# Reshaping a nanobody against the sulfur carrier ThiS

The surface this nanobody covers is a largely nonpolar patch of strands and neighboring loops, running out to the target's C-terminal tail. The target is the sulfur carrier protein ThiS from Pseudomonadota. All structures and binding outcomes here were computed, not measured.

Target sequence: MRISVTVNGTKREFEAPVNIGGALKVEGYEGMLVAVAVNGHFVPKAQHGVSRLKDGDEVEIVSPMQGG

Starting nanobody: QVQLVESGGGLVQAGGSLRLSCAASGRTDGIDLMGWFRQAPGKERDIVAAIKISSGRTYYADSVKGRFTISRDNAKNTVYLQMNSLKPEDTAVYYCNALRRGPPPPGGEVSWGQGTQVTVSS

This is the structural model for those sequences.
């Protein structure tokens, strides 16, 4: 089953079931230091491997800025 | 080019309150998302809250939602973290930083300030 999720303002599709860690891998973030919010709630990194996404979720993937 | 300075930490009893400040100076144009992080000894640095400067939209970790409030004063280029109902588990060094959508820049280290220590005694 495929679900539609908004990632950083762009609609993306994933094959459900999918957790945050799986979505990060598909989107090219594997191994990167990012923070992830789902529907306005930051999900701790320790929960990325078990927290599932649902159709219609709004996901923000953000990282701290470097100087300059 | 941007400088961020954290302040307002201290020692407080459980149930108490503190207000942290993140003062930005230098080149602040183009910064639309600001966040607070915390790091307890032996733990990874985790995001606590973020605010979109242009809209005021807020984001919180579940562990602090309802107790902490992030806010902004655009005239002073300052972001605040109001921390109420503090628990010993909130003990950490708190850092602010600017955030962006997407991955960190390739080959660069993330720059952090000295942070501000918050210690909550039982």
């Amino acid at each position: 089953m495929r679900i539609s999720v908004t990632v950083n303002g762009t609609k993306r599709e994933f094959e459900a079931p999918v957790n945050i860690g799986g979505a990060l891998k598909v989107e090219g973030y594997e191994g990167m230091l990012v923070a992830v919010a789902v529907n306005g709630h930051f999900v701790p990194k320790a929960q990325h491997g078990v927290s599932r996404l649902k159709d219609g979720d709004e996901v923000e993937i953000v990282s701290p800025m470097q100087g300059g | 080019q941007v400088q961020l300075v954290e302040s307002g930490g201290g020692l407080v009893q459980a149930g108490g309150s503190l207000r942290l400040s993140c003062a930005a100076s230098g080149r602040t144009d183009g910064i639309d998302l600001m966040g607070w992080f915390r790091q307890a000894p032996g733990k990874e640095r985790d995001i606590v809250a973020a605010i979109k400067i242009s809209s005021g939209r807020t984001y919180y970790a579940d562990s602090v939602k309802g107790r902490f409030t992030i806010s902004r004063d655009n005239a002073k280029n300052t972001v605040y973290l109001q921390m109420n109902s503090l628990k010993p588990e909130d003990t950490a060094v708190y850092y602010c930083n600017a955030l962006r959508r997407g991955p960190p820049p390739p080959g660069g280290e993330v720059s952090w300030g000295q942070g501000t220590q918050v210690t909550v005694s039982s």

Residues are numbered sequentially along each chain, without an antibody numbering scheme. In each round, a script made substitutions in the best nanobody so far, called the current lead, and the variant was compared with it.

## Round 1: L99Y+G108Y

In the binder's CDR3 loop, L99 packed against target V62, while G108 only grazed target Q66. With L99Y+G108Y present, the binder's hold was predicted to loosen, and the starting design remained the lead.

Y99 spread across target V62, S63 and P64, and Y108 met target M65 and Q66. However, binder A98 lost its packing on M65 and binder E109 its backbone hydrogen bond to Q66. The added rings may have displaced useful contacts.

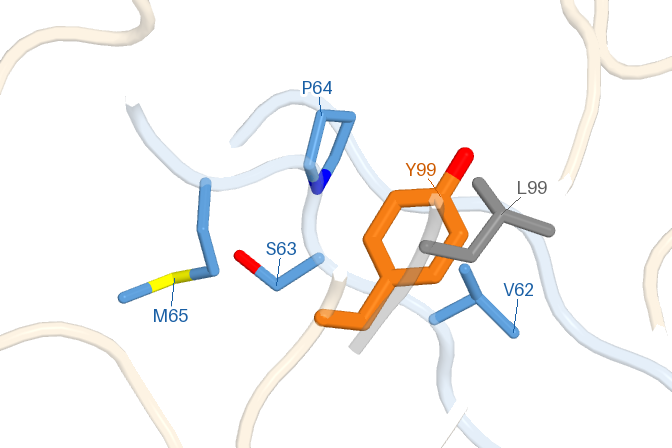
L99Y beside target V62, S63, P64 and M65, with the old side chain gray, the new one orange and target residues blue. Only one of the repeated predictions is pictured each time, with dashes for its possible hydrogen bonds; the discussion ignores those that don't recur across predictions.

## Round 2: Y59M

Binder Y59, in CDR2, rested on target G40 and F42. Modelled in complex with the target, the Y59M variant was seemingly a stronger binder and became the current lead.

Methionine kept the same partners, and its flexible nonpolar chain may fit them more easily than a rigid ring. The contacts offer no clear explanation, since hydrogen bonds to target G40 and H41 were lost nearby.

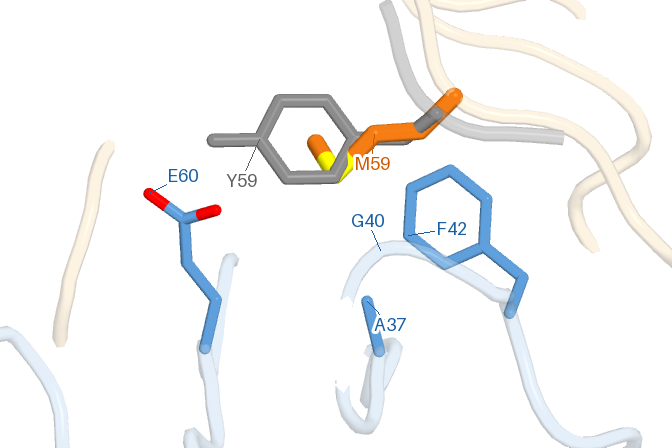
Y59M with target A37, G40, F42 and E60.

## Round 3: R101Y+P104Y

In CDR3, R101 packed on target N8 and hydrogen-bonded to its backbone, while P104 lay against target M32 and S63. Engineered into the current lead, R101Y+P104Y was predicted to weaken binding sharply and was dropped.

The variant could not be placed reliably on the target. Added bulk or the loss of a loop-stiffening proline could be responsible, but the substitutions were not tested separately.

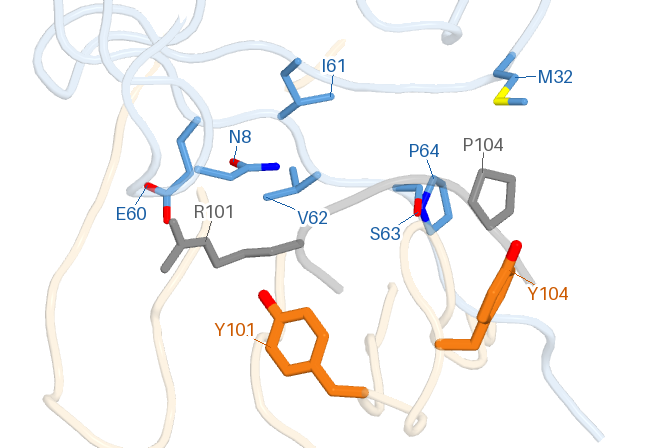
R101Y+P104Y laid onto the earlier pose, near target N8, M32 and E60 through P64.

## Round 4: A98Y+G102A

Both CDR3 residues paired with the target's backbone: A98 with M65, on which it also packed, and G102 with I61. G102 also hydrogen-bonded to target S63. Once A98Y+G102A was in place, the predicted grip slackened, so the lead stood.

Y98 preserved alanine's contacts, but A102 lost glycine's hydrogen bonds and only brushed target Y29 and S63. Glycine can adopt backbone shapes that other residues resist, which makes G102A a suspect, though A98Y may have contributed.

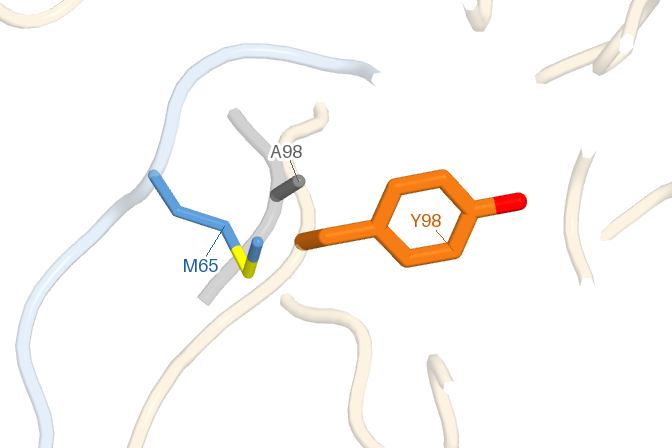
A98Y next to target M65.

## Round 5: L99W

Binder L99 still sat against target V62. The modelled L99W variant appeared to be a much weaker binder and was set aside.

Tryptophan covered target V62, S63 and P64 and hydrogen-bonded to the S63 backbone. Yet binder R100 and G102 lost their backbone bonds to target S63 and I61, and binder D32 came close to the like-charged target E60. As with tyrosine, a large ring here seems to come at its neighbors' expense.

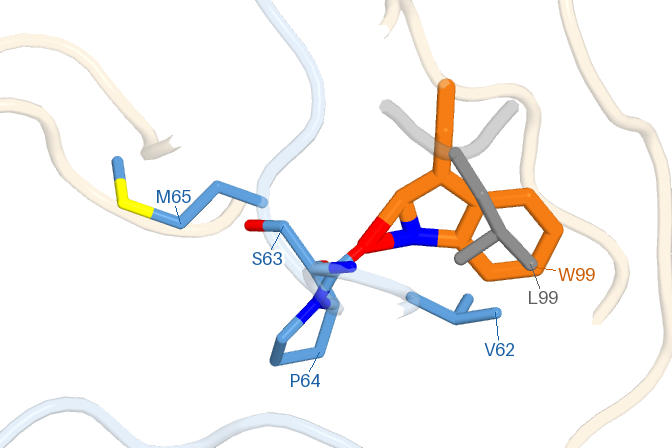
L99W with target V62, S63, P64 and M65, the old binder laid onto the new pose.

## Round 6: R101L

Binder R101 touched target N8 through both packing and a hydrogen bond. Introduced into the current lead, R101L tightened predicted binding and was carried forward.

Leucine kept the packing and gave up the hydrogen bond, so that bond was apparently dispensable. A compact nonpolar side chain may cost less to hold at this spot than a long, charged one.

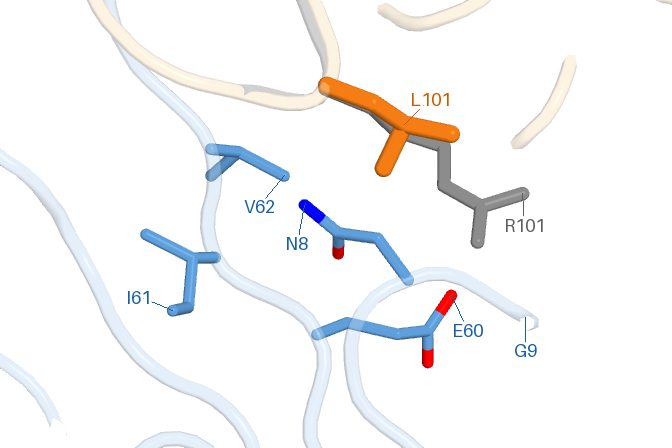
R101L among target N8, G9, E60, I61 and V62.

## Round 7: N97S

Binder N97, at the base of CDR3, made only glancing contact with target P64 and M65. With N97S present, the hold was predicted to loosen greatly, and the lead was unchanged.

No dependable pose emerged. Asparagine's faint contacts do not explain so large an effect.

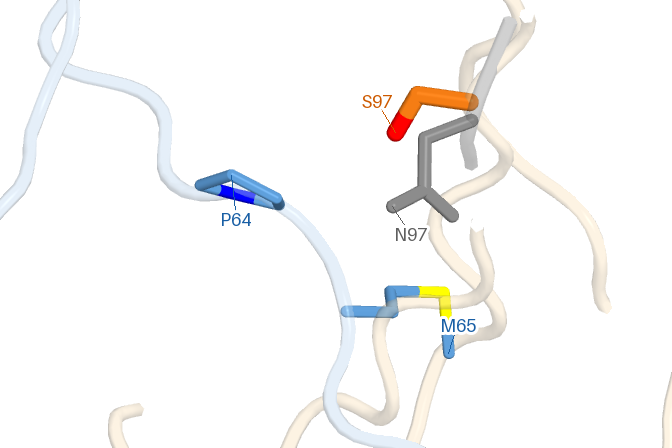
N97S laid onto the earlier pose, beside target P64 and M65.

## Round 8: N97T

The same binder asparagine, at the fringe of target P64 and M65, was changed to threonine. In the model, the N97T variant was seemingly a far weaker binder and was discarded.

Again the complex had no trustworthy arrangement. In this version of the nanobody, N97 may have supported the loop's shape in a way that a small hydroxyl side chain could not.

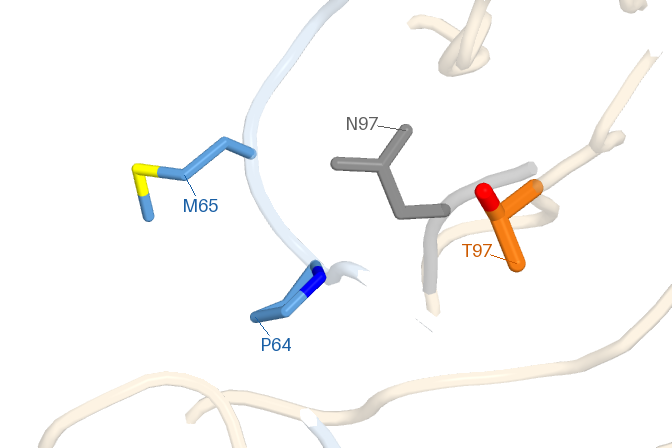
N97T beside target P64 and M65.

## Round 9: L33F

Binder L33, in CDR1, packed on target V62. Built into the current lead, L33F was predicted to strengthen binding and was kept.

Phenylalanine stayed on V62, and new packing appeared elsewhere, including binder I31 on target M65 and binder M59 on target A37. The broader ring probably filled out the nonpolar patch, helping nearby residues settle.

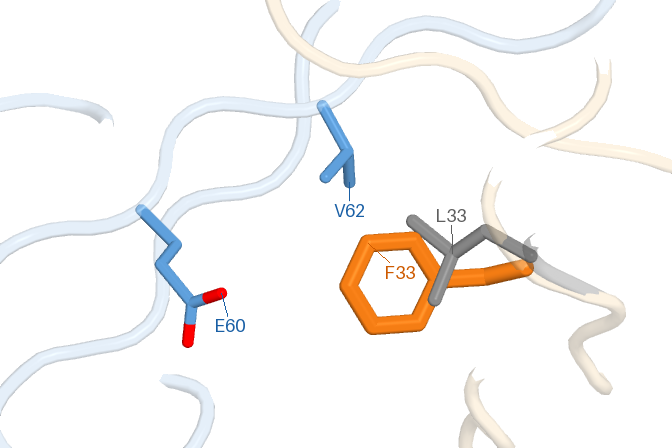
L33F with target E60 and V62.

## Round 10: R57K

In CDR2, R57 formed a salt bridge with target E60. With R57K in place, the binder's hold was expected to weaken, so arginine stayed.

Lysine kept the salt bridge, but binder Q1 slipped off target G68 and binder L101 off target N8. Positive charge alone was apparently not enough, though these distant losses have no obvious cause.

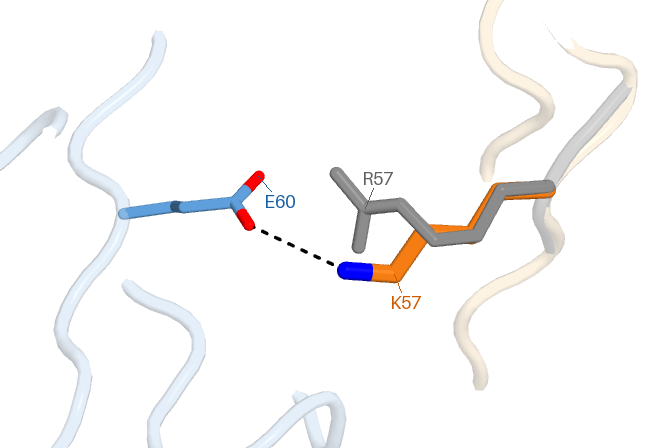
R57K with target E60.

## Round 11: N97S+A98S

Binder N97 skimmed target P64 and M65, while A98 packed on M65 and paired with its backbone. Modelled on the target, the N97S+A98S variant looked like a stronger binder and became the current lead.

Both serines hydrogen-bonded to the backbone of target Q66, and the S98 backbone paired with target M65 and Q66. Binder framework residues V2, L4 and E6 now packed on target Q66, G67 and G68, respectively. Small polar side chains plausibly let the tail lie along the nanobody.

N97S had fared badly alone in round 7, so context mattered. The difference could lie in A98S, the intervening L33F, or both.

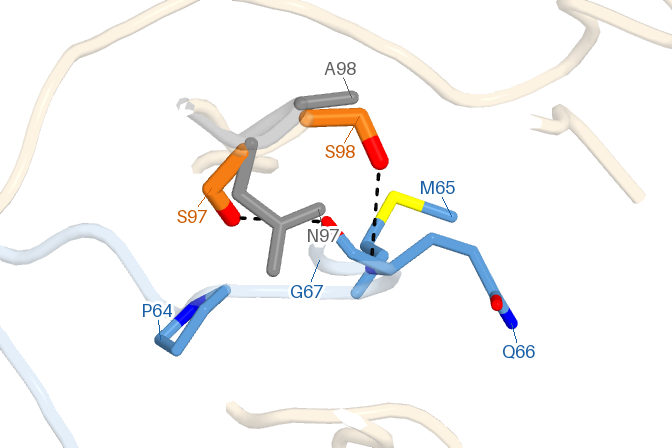
N97S+A98S along target P64, M65, Q66 and G67.

## Round 12: M59Y+S97N

This pair restored starting residues. Binder M59 now packed on target A37, G40, F42 and E60, and S97 bonded to the backbone of target Q66. Engineered into the current lead, M59Y+S97N loosened predicted binding and was not retained.

Y59 added a hydrogen bond to target E60, and N97 bonded to the target backbone from M65 to G67. Farther along, binder V2, E6 and C96 lost contacts with the tail. Those losses may have outweighed the local gains, although neither substitution can be blamed alone.

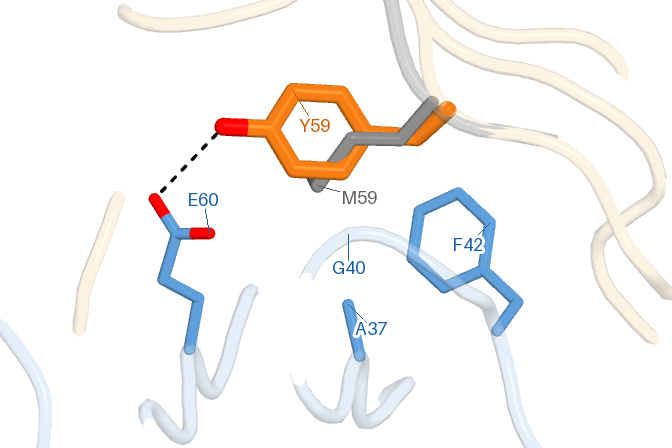
M59Y with target A37, G40, F42 and E60.

## Round 13: S98N+P105V

In CDR3, S98 hydrogen-bonded to target M65 and Q66, while P105 hardly reached M65. With S98N+P105V present, the computed hold weakened, leaving the lead in place.

N98 kept serine's bonds and added packing on Q66, and V105 remained peripheral. Binder P103 and S111, however, lost backbone bonds to target S63 and G67, respectively. Either substitution might have nudged the loop out of alignment.

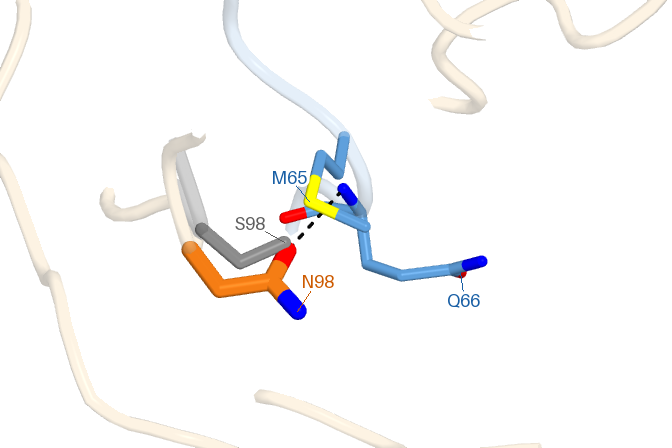
S98N beside target M65 and Q66.

## Round 14: S97L

Binder S97 hydrogen-bonded to the backbone of target Q66. The S97L variant, as modelled, was seemingly a much weaker binder and was dropped.

The pose shifted, leaving leucine just grazing target V62, and binder V2, L4 and E6 came away from the tail. A bulky side chain that cannot hydrogen-bond probably suits this stretch of exposed backbone poorly.

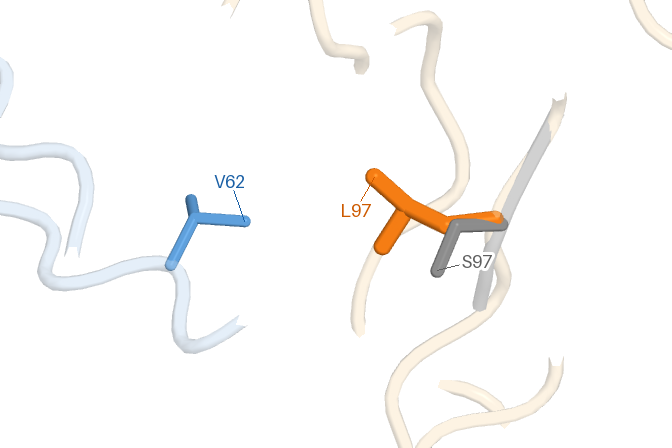
S97L with target V62, the old binder laid onto the new pose.

## Round 15: G102M

Binder G102 used its backbone to bond with target I61 and S63. Placed in the current lead, G102M was predicted to loosen binding, and glycine stayed.

M102 retained the bond to S63 but lost the one to I61, while binder P103 lost its contacts with target M32 and S63. Alanine had also broken the I61 pairing, suggesting that this turn works best without a side chain.

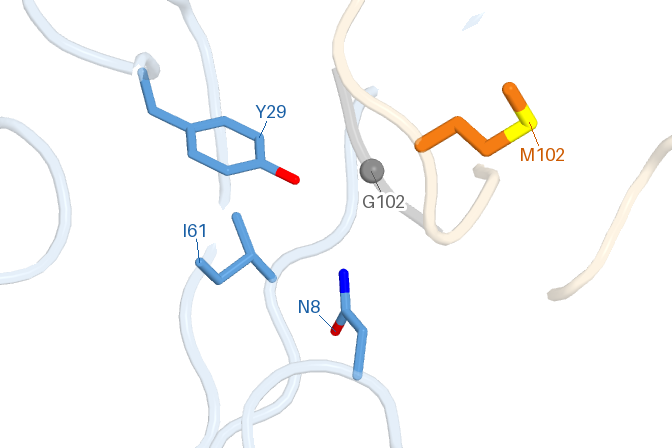
G102M near target N8, Y29 and I61.

## Round 16: M59Q

Binder M59 lay against target A37, G40, F42 and E60. With M59Q present, the predicted hold fell steeply, and the lead stood.

No reliable pose was found. Glutamine resembles methionine in length, but its polar amide is probably costly to bury against this mostly nonpolar patch.

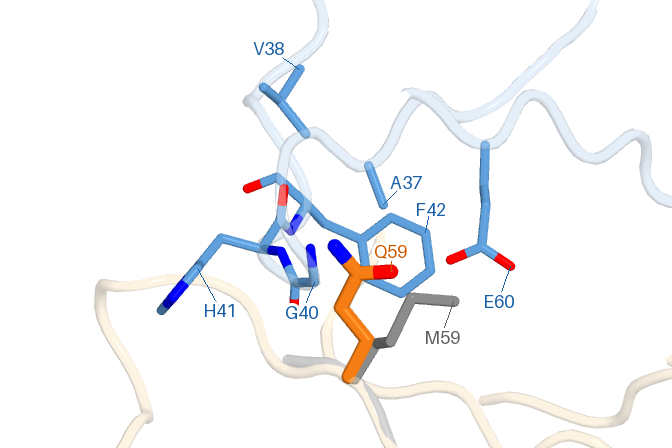
M59Q laid onto the earlier pose, near target A37, V38, G40, H41, F42 and E60.

## Round 17: P103F

In CDR3, P103 packed on target Y29 and M32, and its backbone bonded to target S63. Modelled with the target, the P103F variant appeared to bind far more weakly and was set aside.

Phenylalanine only brushed target E27 and Y29, and binder V2, E6 and C96 lost their tail contacts. Proline's compact ring likely both fitted the site and held the loop in shape.

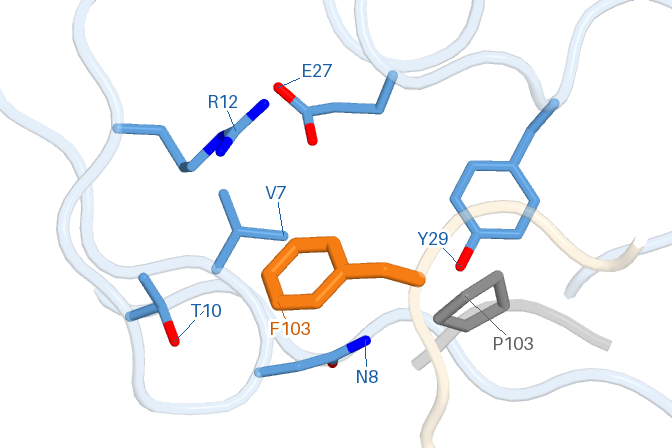
P103F near target V7, N8, T10, R12, E27 and Y29, the old binder laid onto the new pose.

## The final design

The best design overall came from round 11 and carried L33F+Y59M+N97S+A98S+R101L. It was predicted to bind far better than the starting nanobody, with a confidently modelled interface.

Final nanobody: QVQLVESGGGLVQAGGSLRLSCAASGRTDGIDFMGWFRQAPGKERDIVAAIKISSGRTMYADSVKGRFTISRDNAKNTVYLQMNSLKPEDTAVYYCSSLRLGPPPPGGEVSWGQGTQVTVSS

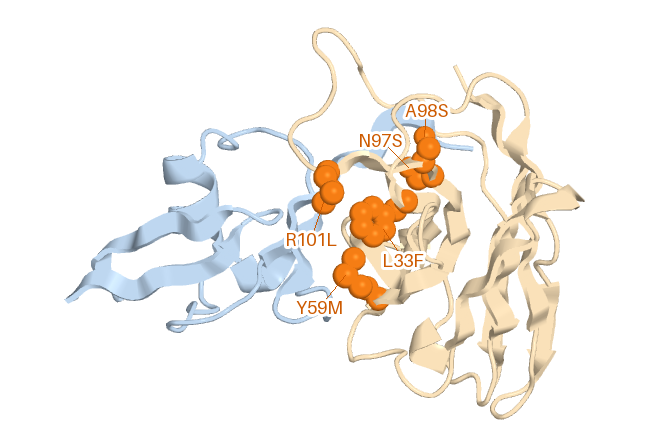
The final complex, with the target pale blue, the binder pale orange and side chains that differ from the start as orange spheres.

## What ThiS wants from a binder

The predictions favor a binder that follows the target's backbone from I61 to G68. Binder residues 98, 100 and 102 paired with the first part of that stretch, and framework residues with its tip. Serines at binder positions 97 and 98 suited the tail when introduced together, while G102 and P103 appeared to maintain the CDR3 turn.

Around that backbone pairing, the models favor well-fitted nonpolar side chains: binder F33 and L99 on target V62, M59 on the patch around target F42, and L101 against target N8. Opposite target E60, arginine was preferred to lysine at binder position 57.

The predictions argue against large rings at binder positions 99 and 103, a side chain at 102, glutamine at 59 and leucine at 97. Extra local contacts repeatedly failed to improve predicted binding when hydrogen bonds along the target's strand and tail were lost.